Researcher: The target is holo-[acyl-carrier-protein] synthase from Actinomycetota: MNIRTGIDAVDLPRFRLALQRTPQMSRRLFTDDEVQSVAGRPESLAARFCVKEATMKLLGVGLGAVRFQEIETLRLASGAPVLRLSGTAARLARDCGCVEFALSLTHTKLLAIAHVVALIEG

The starting binder is this nanobody, numbered sequentially along its chain: QVQLVESGGGLVQPGGSLRLSCAASGFTVSSNAMTWVRQAPGKGPEWIAVIKVSGNIHRTDSTKGRFTISRDNAKNTLYLQMTSLKPEDTALYYCAKVDVVTTRIAYRGPGTQVTVSS

Modelled complex:
């Protein structure tokens, strides 16, 4: 068993402003499920964006290799965050041998940050 | 071939306890995320609990801690310990292998019926 990680952070005021100026950006970055899970709160969406970036780093790919909507952060009934992958992101995770994900998200007024860890078999 | 076979269901009085078993073949239970799901008559499926490869467990709040998922790696078997059973727990219970990448069920068993009634 091996471990892979990815981490990402974004400036919250800048992210919030970008969403305000370009409302269609939310539709490109987030699924309806993601938006509903956080009731549209910008700081929580910024943290989910950080999960997408962190996951791409974990998988060793850049923008264009996967779509942002292929990497979702949802909630279990317990409230715990869970990663859901689809499309190319899912295929890459399987190719890497990912058998479990763990993630943690937090924010301040100025910063959103996420850390994604994968357990790798083989 | 992958197979999951549940057992241990039956009729039980309110307040009773029951231990469901899920015998797996064709894959290793400890190398996969495994879950229990129930489906009551006229309702959609309801996720109960998952045990991950690491042994980490997540449970639905709706059972309020009354149900505990576990596994016995030597027997390649998944368990659901149910306590303080209520009539609303009446359902078909099945185990499943979870695709951790998509969070979707990859394989499931036919299920075992649990009926909680006076």
């Amino acid at each position: 068993m091996n471990i892979r990680t990815g981490i990402d952070a974004v400036d919250l005021p800048r992210f919030r402003l970008a969403l305000q100026r370009t409302p269609q950006m939310s539709r490109r970055l987030f699924t309806d499920d993601e938006v509903q899970s956080v009731a549209g709160r910008p700081e929580s969406l910024a943290a989910r964006f950080c999960v997408k970036e962190a996951t791409m780093k974990l998988l060793g790919v850049g923008l264009g290799a996967v779509r942002f909507q292929e990497i979702e952060t949802l909630r279990l009934a317990s409230g715990a965050p869970v990663l859901r992958l689809s499309g190319t992101a899912a295929r890459l995770a399987r190719d890497c041998g990912c058998v479990e994900f763990a993630l943690s998200l937090t924010h301040t007024k100025l910063l959103a940050i996420a850390h994604v860890v994968a357990l790798i078999e083989g | 071939q992958v197979q999951l076979v549940e057992s241990g269901g039956g009729l039980v009085q309110p307040g009773g306890s029951l231990r469901l078993s899920c015998a797996a073949s064709g894959f290793t239970v400890s190398s996969n995320a495994m879950t229990w799901v129930r489906q009551a008559p006229g309702k959609g499926p309801e996720w109960i609990a998952v045990i991950k490869v690491s042994g980490n467990i997540h449970r639905t709040d709706s059972t309020k801690g009354r149900f505990t998922i576990s596994r016995d790696n030597a027997k390649n078997t998944l368990y659901l310990q149910m306590t303080s059973l209520k009539p609303e727990d009446t359902a078909l219970y099945y185990c499943a292998k979870v695709d951790v990448v998509t969070t979707r069920i990859a394989y499931r068993g036919p299920g075992t019926q649990v009926t909680v009634s006076s």

Modeller: Every structure and binding outcome here is predicted rather than measured.

Researcher: The binder's V100, in CDR3, rests against target V99. Is V100->A predicted to improve on the starting design?

Modeller: Yes, an improvement, and it becomes the reference. Alanine only grazes target L83, V99, E100 and F101. A smaller side chain may let the loop settle more easily, but the contacts don't explain the gain.

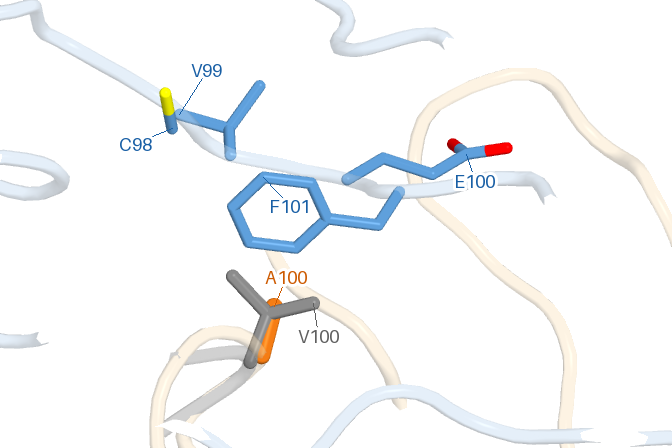
V100->A, with the old side chain gray, the new one orange, and target C98, V99, E100 and F101 blue. Throughout, dashed lines are the polar contacts of just the one model drawn; a bond that most other predictions lack is treated as absent in the text.

Researcher: Next in CDR3, V101 makes a backbone-to-backbone hydrogen bond with target L85 and nestles among L85, A90, A93 and R94. Is V101->W a weaker or stronger predicted partner?

Modeller: Much weaker, it appears, with no reliable binding pose. Tryptophan is probably too large for this pocket between a target strand and helix.

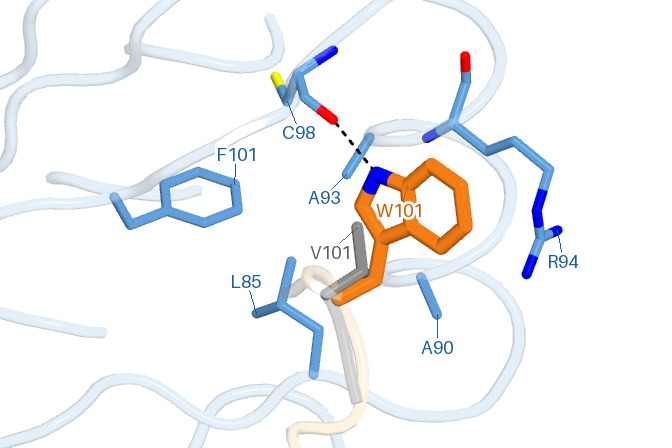
V101->W beside target L85, A90, A93 and R94.

Researcher: T102 in CDR3 only brushes target R84, L85 and R94. Does T102->A improve predicted binding?

Modeller: No, it is far worse, and the binder's placement becomes uncertain. Such light contacts don't explain that; threonine may help shape the loop.

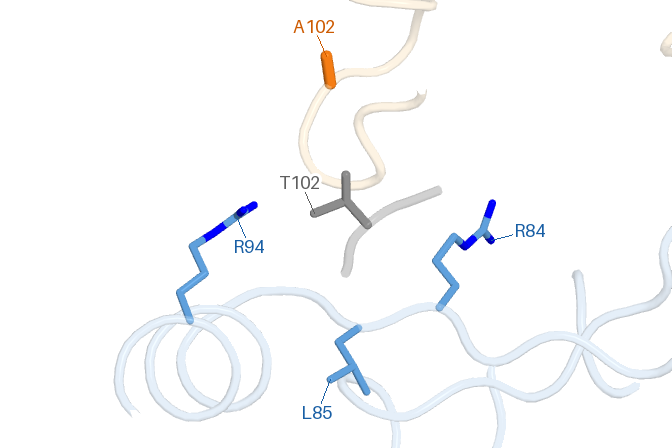
T102->A, overlaid on the earlier pose, with target R84, L85 and R94.

Researcher: R59 in CDR2 just reaches target S78. Would you classify R59->L as enhancing, reducing or neutral for predicted affinity?

Modeller: Reducing. Leucine still skims S78, but the binder's framework W47 loses its packing against target L76 and A77, suggesting an indirect effect on how the binder sits.

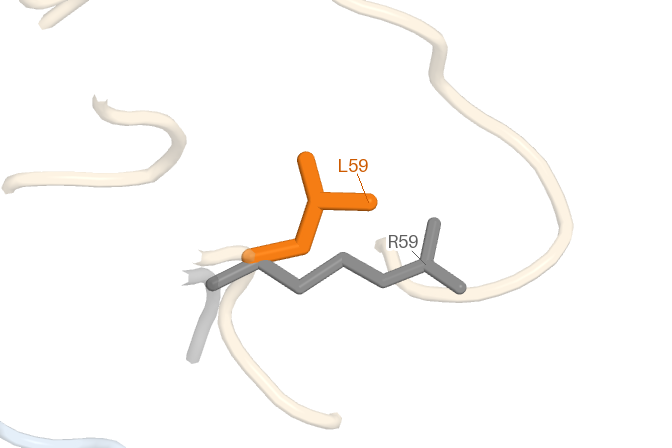
R59->L, with no target residue close enough to draw.

Researcher: V101->A shortens the binder side chain lying among target L85, A90, A93 and R94. Is it predicted to improve on the reference?

Modeller: No, a large step backward, without a dependable pose. Alanine probably leaves too much of the pocket empty.

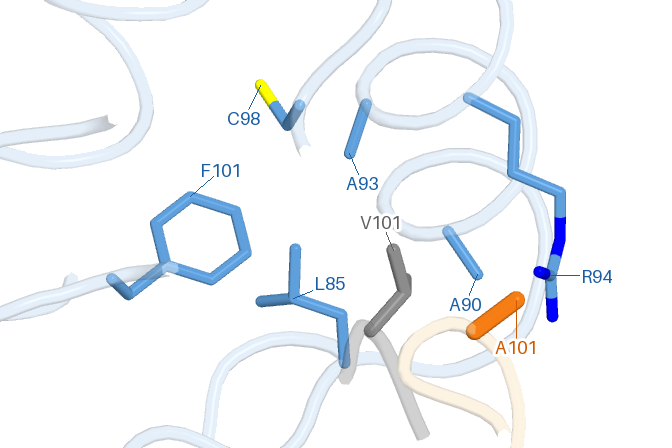
V101->A, overlaid on the earlier pose, with target L85, A90, A93 and R94.

Researcher: K52 in CDR2 lies against target E100 and hydrogen-bonds to the backbone of target F101. Does K52->L make a weaker or stronger partner?

Modeller: Much weaker in the prediction, which finds no convincing arrangement. Leucine lacks lysine's charge and hydrogen-bonding tip, and may be a poor neighbour for the acidic E100.

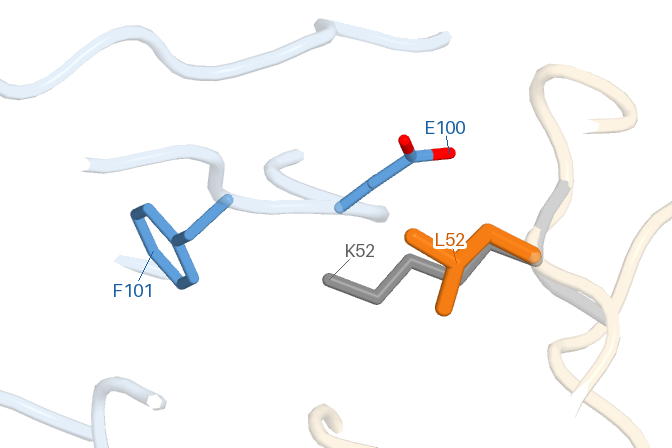
K52->L, overlaid on the earlier pose, with target E100 and F101.

Researcher: K52->E/V53->L changes that lysine and the adjacent valine, which touches target V99 and L119 and bonds through its backbone to E100. Does modelled binding go up?

Modeller: No, it falls sharply, leaving no trustworthy pose. Glutamate may repel target E100, though the two mutations' effects can't be separated.

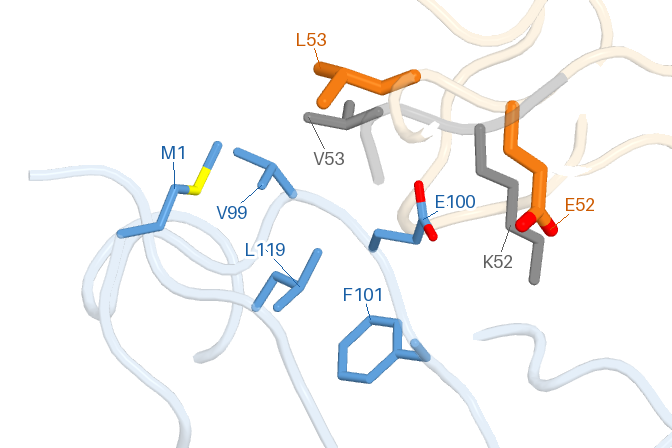
K52->E/V53->L with target M1, V99, E100, F101 and L119.

Researcher: V101->N puts an amide at the binder position facing target L85, A90, A93 and R94. How would you classify its predicted effect?

Modeller: Strongly affinity-reducing, with no settled pose. Asparagine is close to valine in size, so the likely cost is burying a polar group in a mostly nonpolar pocket.

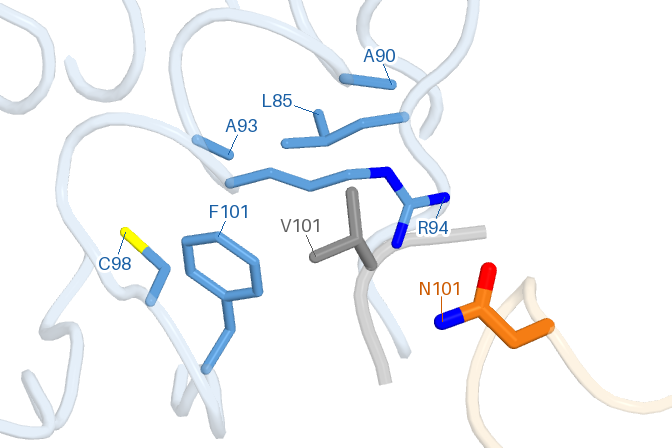
V101->N, overlaid on the earlier pose, with target L85, A90, A93 and R94.

Researcher: H58 in CDR2 leans on target L76. Is H58->Y predicted to be an improvement?

Modeller: No, a step backward. Tyrosine contacts target L76 and A80, and binder A100 now packs against target V99. However, binder K52 loses its bond to target F101, binder W47 its packing with A77, and binder V101 its packing with R94. The larger ring may shift the whole interface.

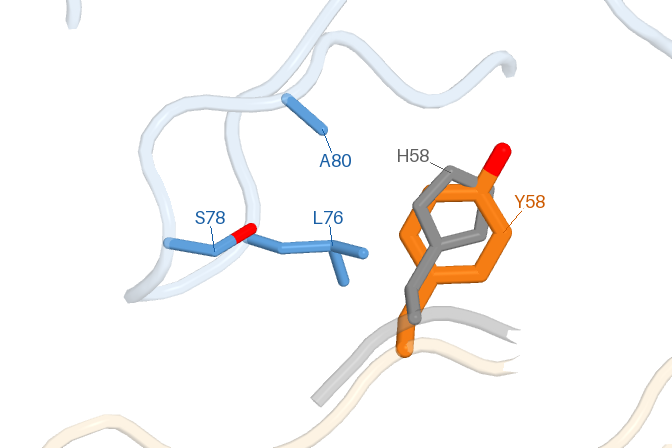
H58->Y with target L76, S78 and A80.

Researcher: The binder's A100 grazes target L83, V99, E100 and F101. Is A100->Y expected to be a weaker or stronger partner?

Modeller: Far weaker, it appears, and it cannot be placed reliably. There is probably no room for an aromatic ring against this target strand.

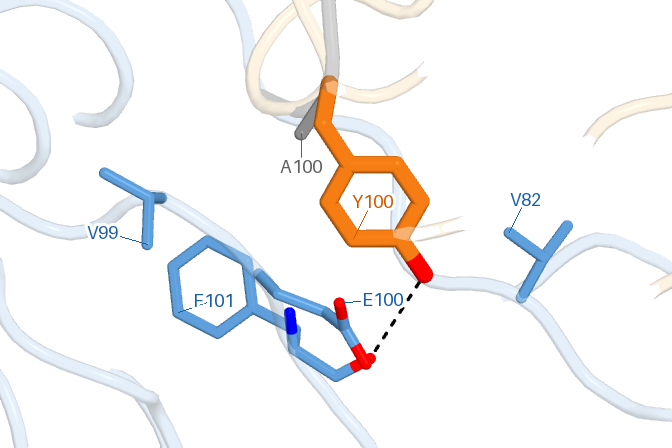
A100->Y with target V82, V99, E100 and F101.

Researcher: Binder V53 contacts target V99, L119 and E100, while T103 in CDR3 rests on target R84. Does V53->K/T103->R help binding?

Modeller: No, predicted binding is much worse, with no credible pose. Lysine brings charge to a nonpolar patch and arginine may repel R84; either or both could be responsible.

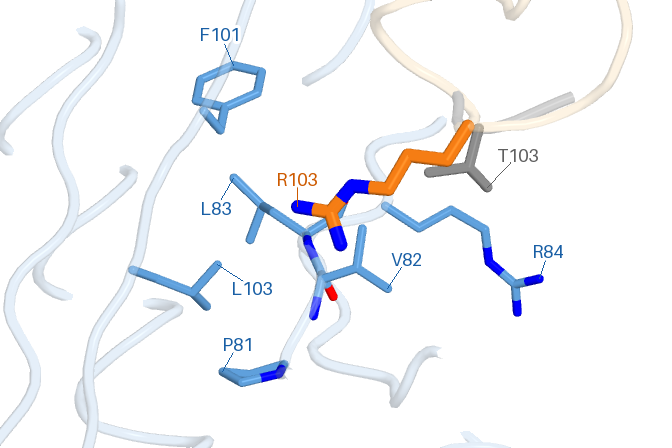
T103->R, overlaid on the earlier pose, with target V82, L83 and R84.

Researcher: T102->W replaces the binder threonine that brushes target R84, L85 and R94. Is its computed effect on affinity enhancing, reducing or neutral?

Modeller: Greatly reducing, and the pose is uncertain. Both shrinking and enlarging this residue are costly, which fits a role in loop shape.

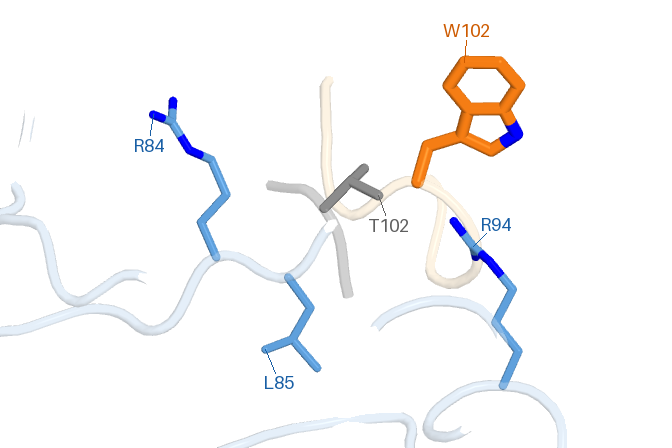
T102->W, overlaid on the earlier pose, with target R84, L85 and R94.

Researcher: K52->Y/T103->Q replaces the binder lysine touching target E100 and F101, and the threonine touching target R84. Is it predicted to beat the reference?

Modeller: Yes, an improvement, and both mutations join A100 in the new reference. Tyrosine keeps the packing with E100 but lacks the bond to F101. Glutamine lies against target V82 and R84 and hydrogen-bonds to the backbone of L83. Its longer reach may anchor CDR3 to that strand, though neither mutation can take sole credit.

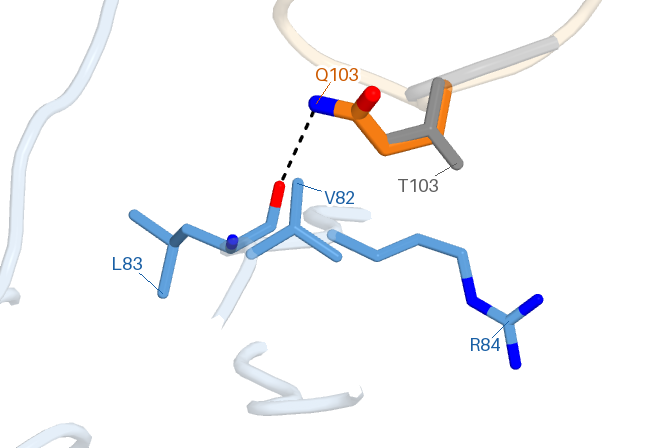
T103->Q with target V82, L83 and R84.

Researcher: Q103->E turns that binder amide, which contacts target V82, L83 and R84, into an acid. Is the predicted partner weaker or stronger?

Modeller: Weaker, it appears. Packing with V82 and R84 survives, but the bond to L83 goes. Charged glutamate cannot donate a hydrogen bond, and any attraction to R84 seems not to compensate.

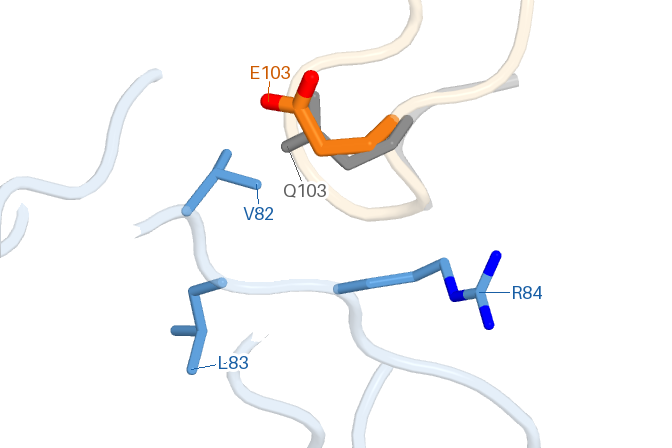
Q103->E with target V82, L83 and R84.

Researcher: Binder Y52 lies against target E100. Does Y52->F make it bind better?

Modeller: No, it is predicted to bind far worse, with no dependable placement. Only the hydroxyl is removed. Together with the leucine result, this suggests a need for a polar tip, although the contacts show no hydrogen bond from tyrosine.

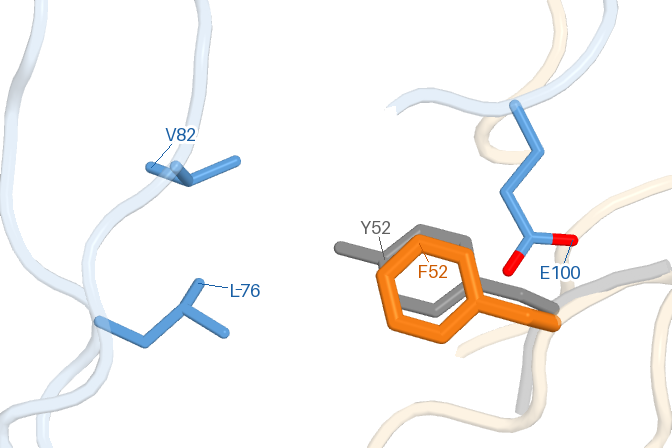
Y52->F, overlaid on the earlier pose, with target L76, V82 and E100.

Researcher: D99 in CDR3 forms a salt bridge with target R94. How would you classify D99->E for predicted affinity?

Modeller: Neutral, so the reference keeps aspartate. Glutamate retains the bridge and adds packing against R94, while binder V101 gains contact with target C98. The charge pairing probably matters more than side-chain length.

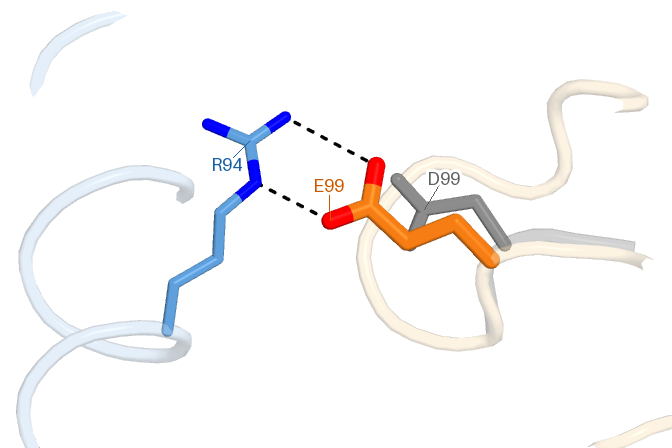
D99->E with target R94.

Researcher: In this reference, binder V101 sits against target L85, A90 and A93, with its backbone bond to L85. Is V101->A a predicted improvement here?

Modeller: No, a step backward. This time a pose holds, keeping the bond and the packing with L85 and A90, and binder A100 gains packing with target V99. Packing with target A93 is lost, again suggesting an underfilled pocket.

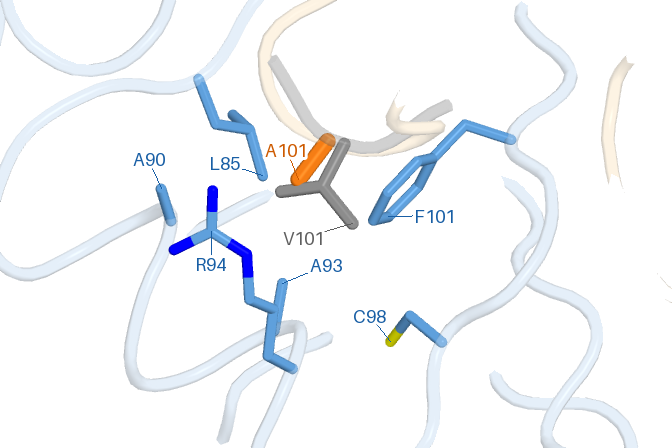
V101->A with target L85, A90, A93 and R94.

Researcher: Binder A100 still only skims target L83, V99, E100 and F101. Does A100->V, restoring the original residue, give a weaker or stronger partner?

Modeller: Stronger, by the prediction, and it becomes the reference. Valine packs against target V99 again. The earlier preference has reversed, perhaps because binder Y52 and Q103 seat the loops differently, so early mutations are worth revisiting once their surroundings change.

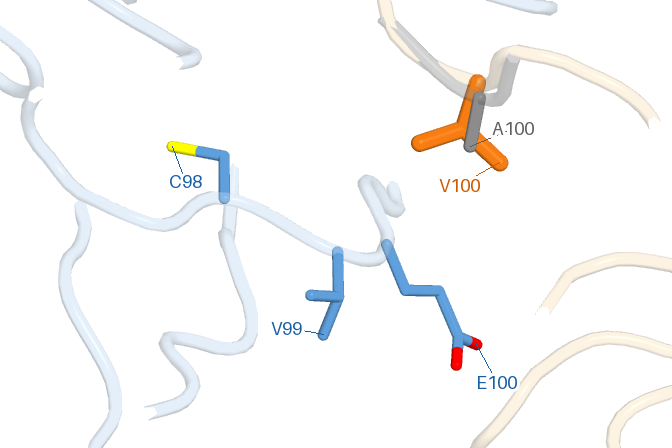
A100->V with target C98, V99 and E100.

Researcher: Binder Y52 rests on target E100, and binder V53 on target V99. Does Y52->V/V53->F raise predicted binding?

Modeller: No, it drops steeply. Valine still touches E100, and phenylalanine spreads over target M1, V99, E100 and E121, but binder H58 loses its packing with target A80. Losing the polar tip, adding bulk beside it, or both may outweigh the extra contacts.

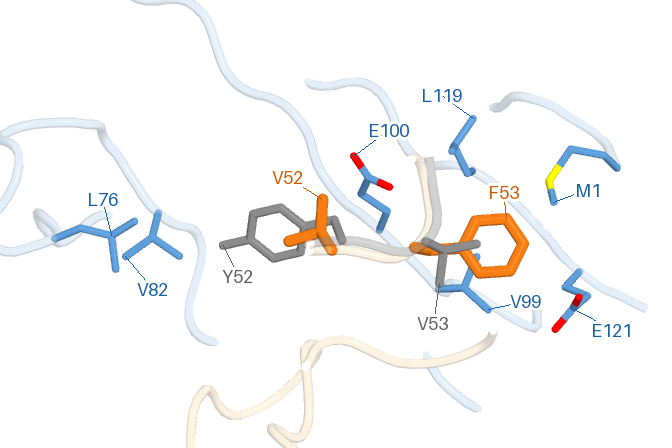
Y52->V/V53->F with target M1, V99, E100 and E121.

Researcher: Which design is best overall?

Modeller: The one carrying K52->Y/T103->Q, with valine restored at 100. It has a confidently modelled interface and is predicted to bind far better than the start: QVQLVESGGGLVQPGGSLRLSCAASGFTVSSNAMTWVRQAPGKGPEWIAVIYVSGNIHRTDSTKGRFTISRDNAKNTLYLQMTSLKPEDTALYYCAKVDVVTQRIAYRGPGTQVTVSS

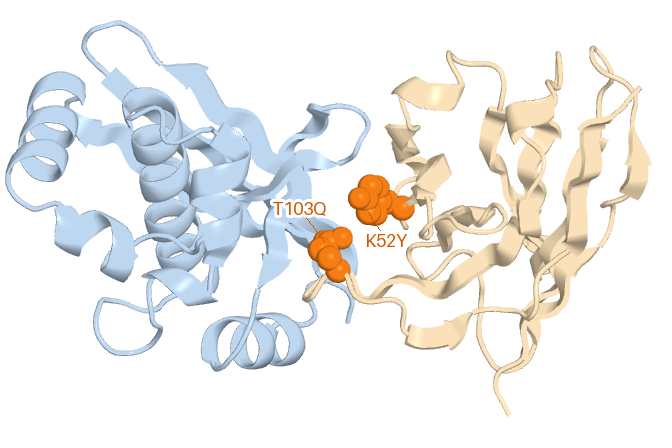
The final complex, with the target pale blue, the binder pale orange, and the changed side chains Y52 and Q103 as orange spheres.

Researcher: What does this target want from a binder?

Modeller: In CDR3, the predictions favor a compact hydrophobic valine at 101, filling the pocket of target L85, A90, A93 and R94 and bonding to the L85 backbone. Around it they favor an acid at 99 for target R94, a small nonpolar residue at 100, threonine at 102, and glutamine at 103 to reach the backbone of target L83.

In CDR2, they favor a long side chain with a hydrogen-bond donor at 52, with tyrosine best when paired with Q103. The best design also keeps binder V53 against target V99, binder S54 hydrogen-bonded to target E100, and binder W47 and H58 against target L76.

They disfavor large aromatics at binder positions 100 to 102, alanine or asparagine at 101, a purely nonpolar residue at 52, and an acid at 103. They also argue against mutations such as H58->Y and R59->L, which cost contacts elsewhere in the interface.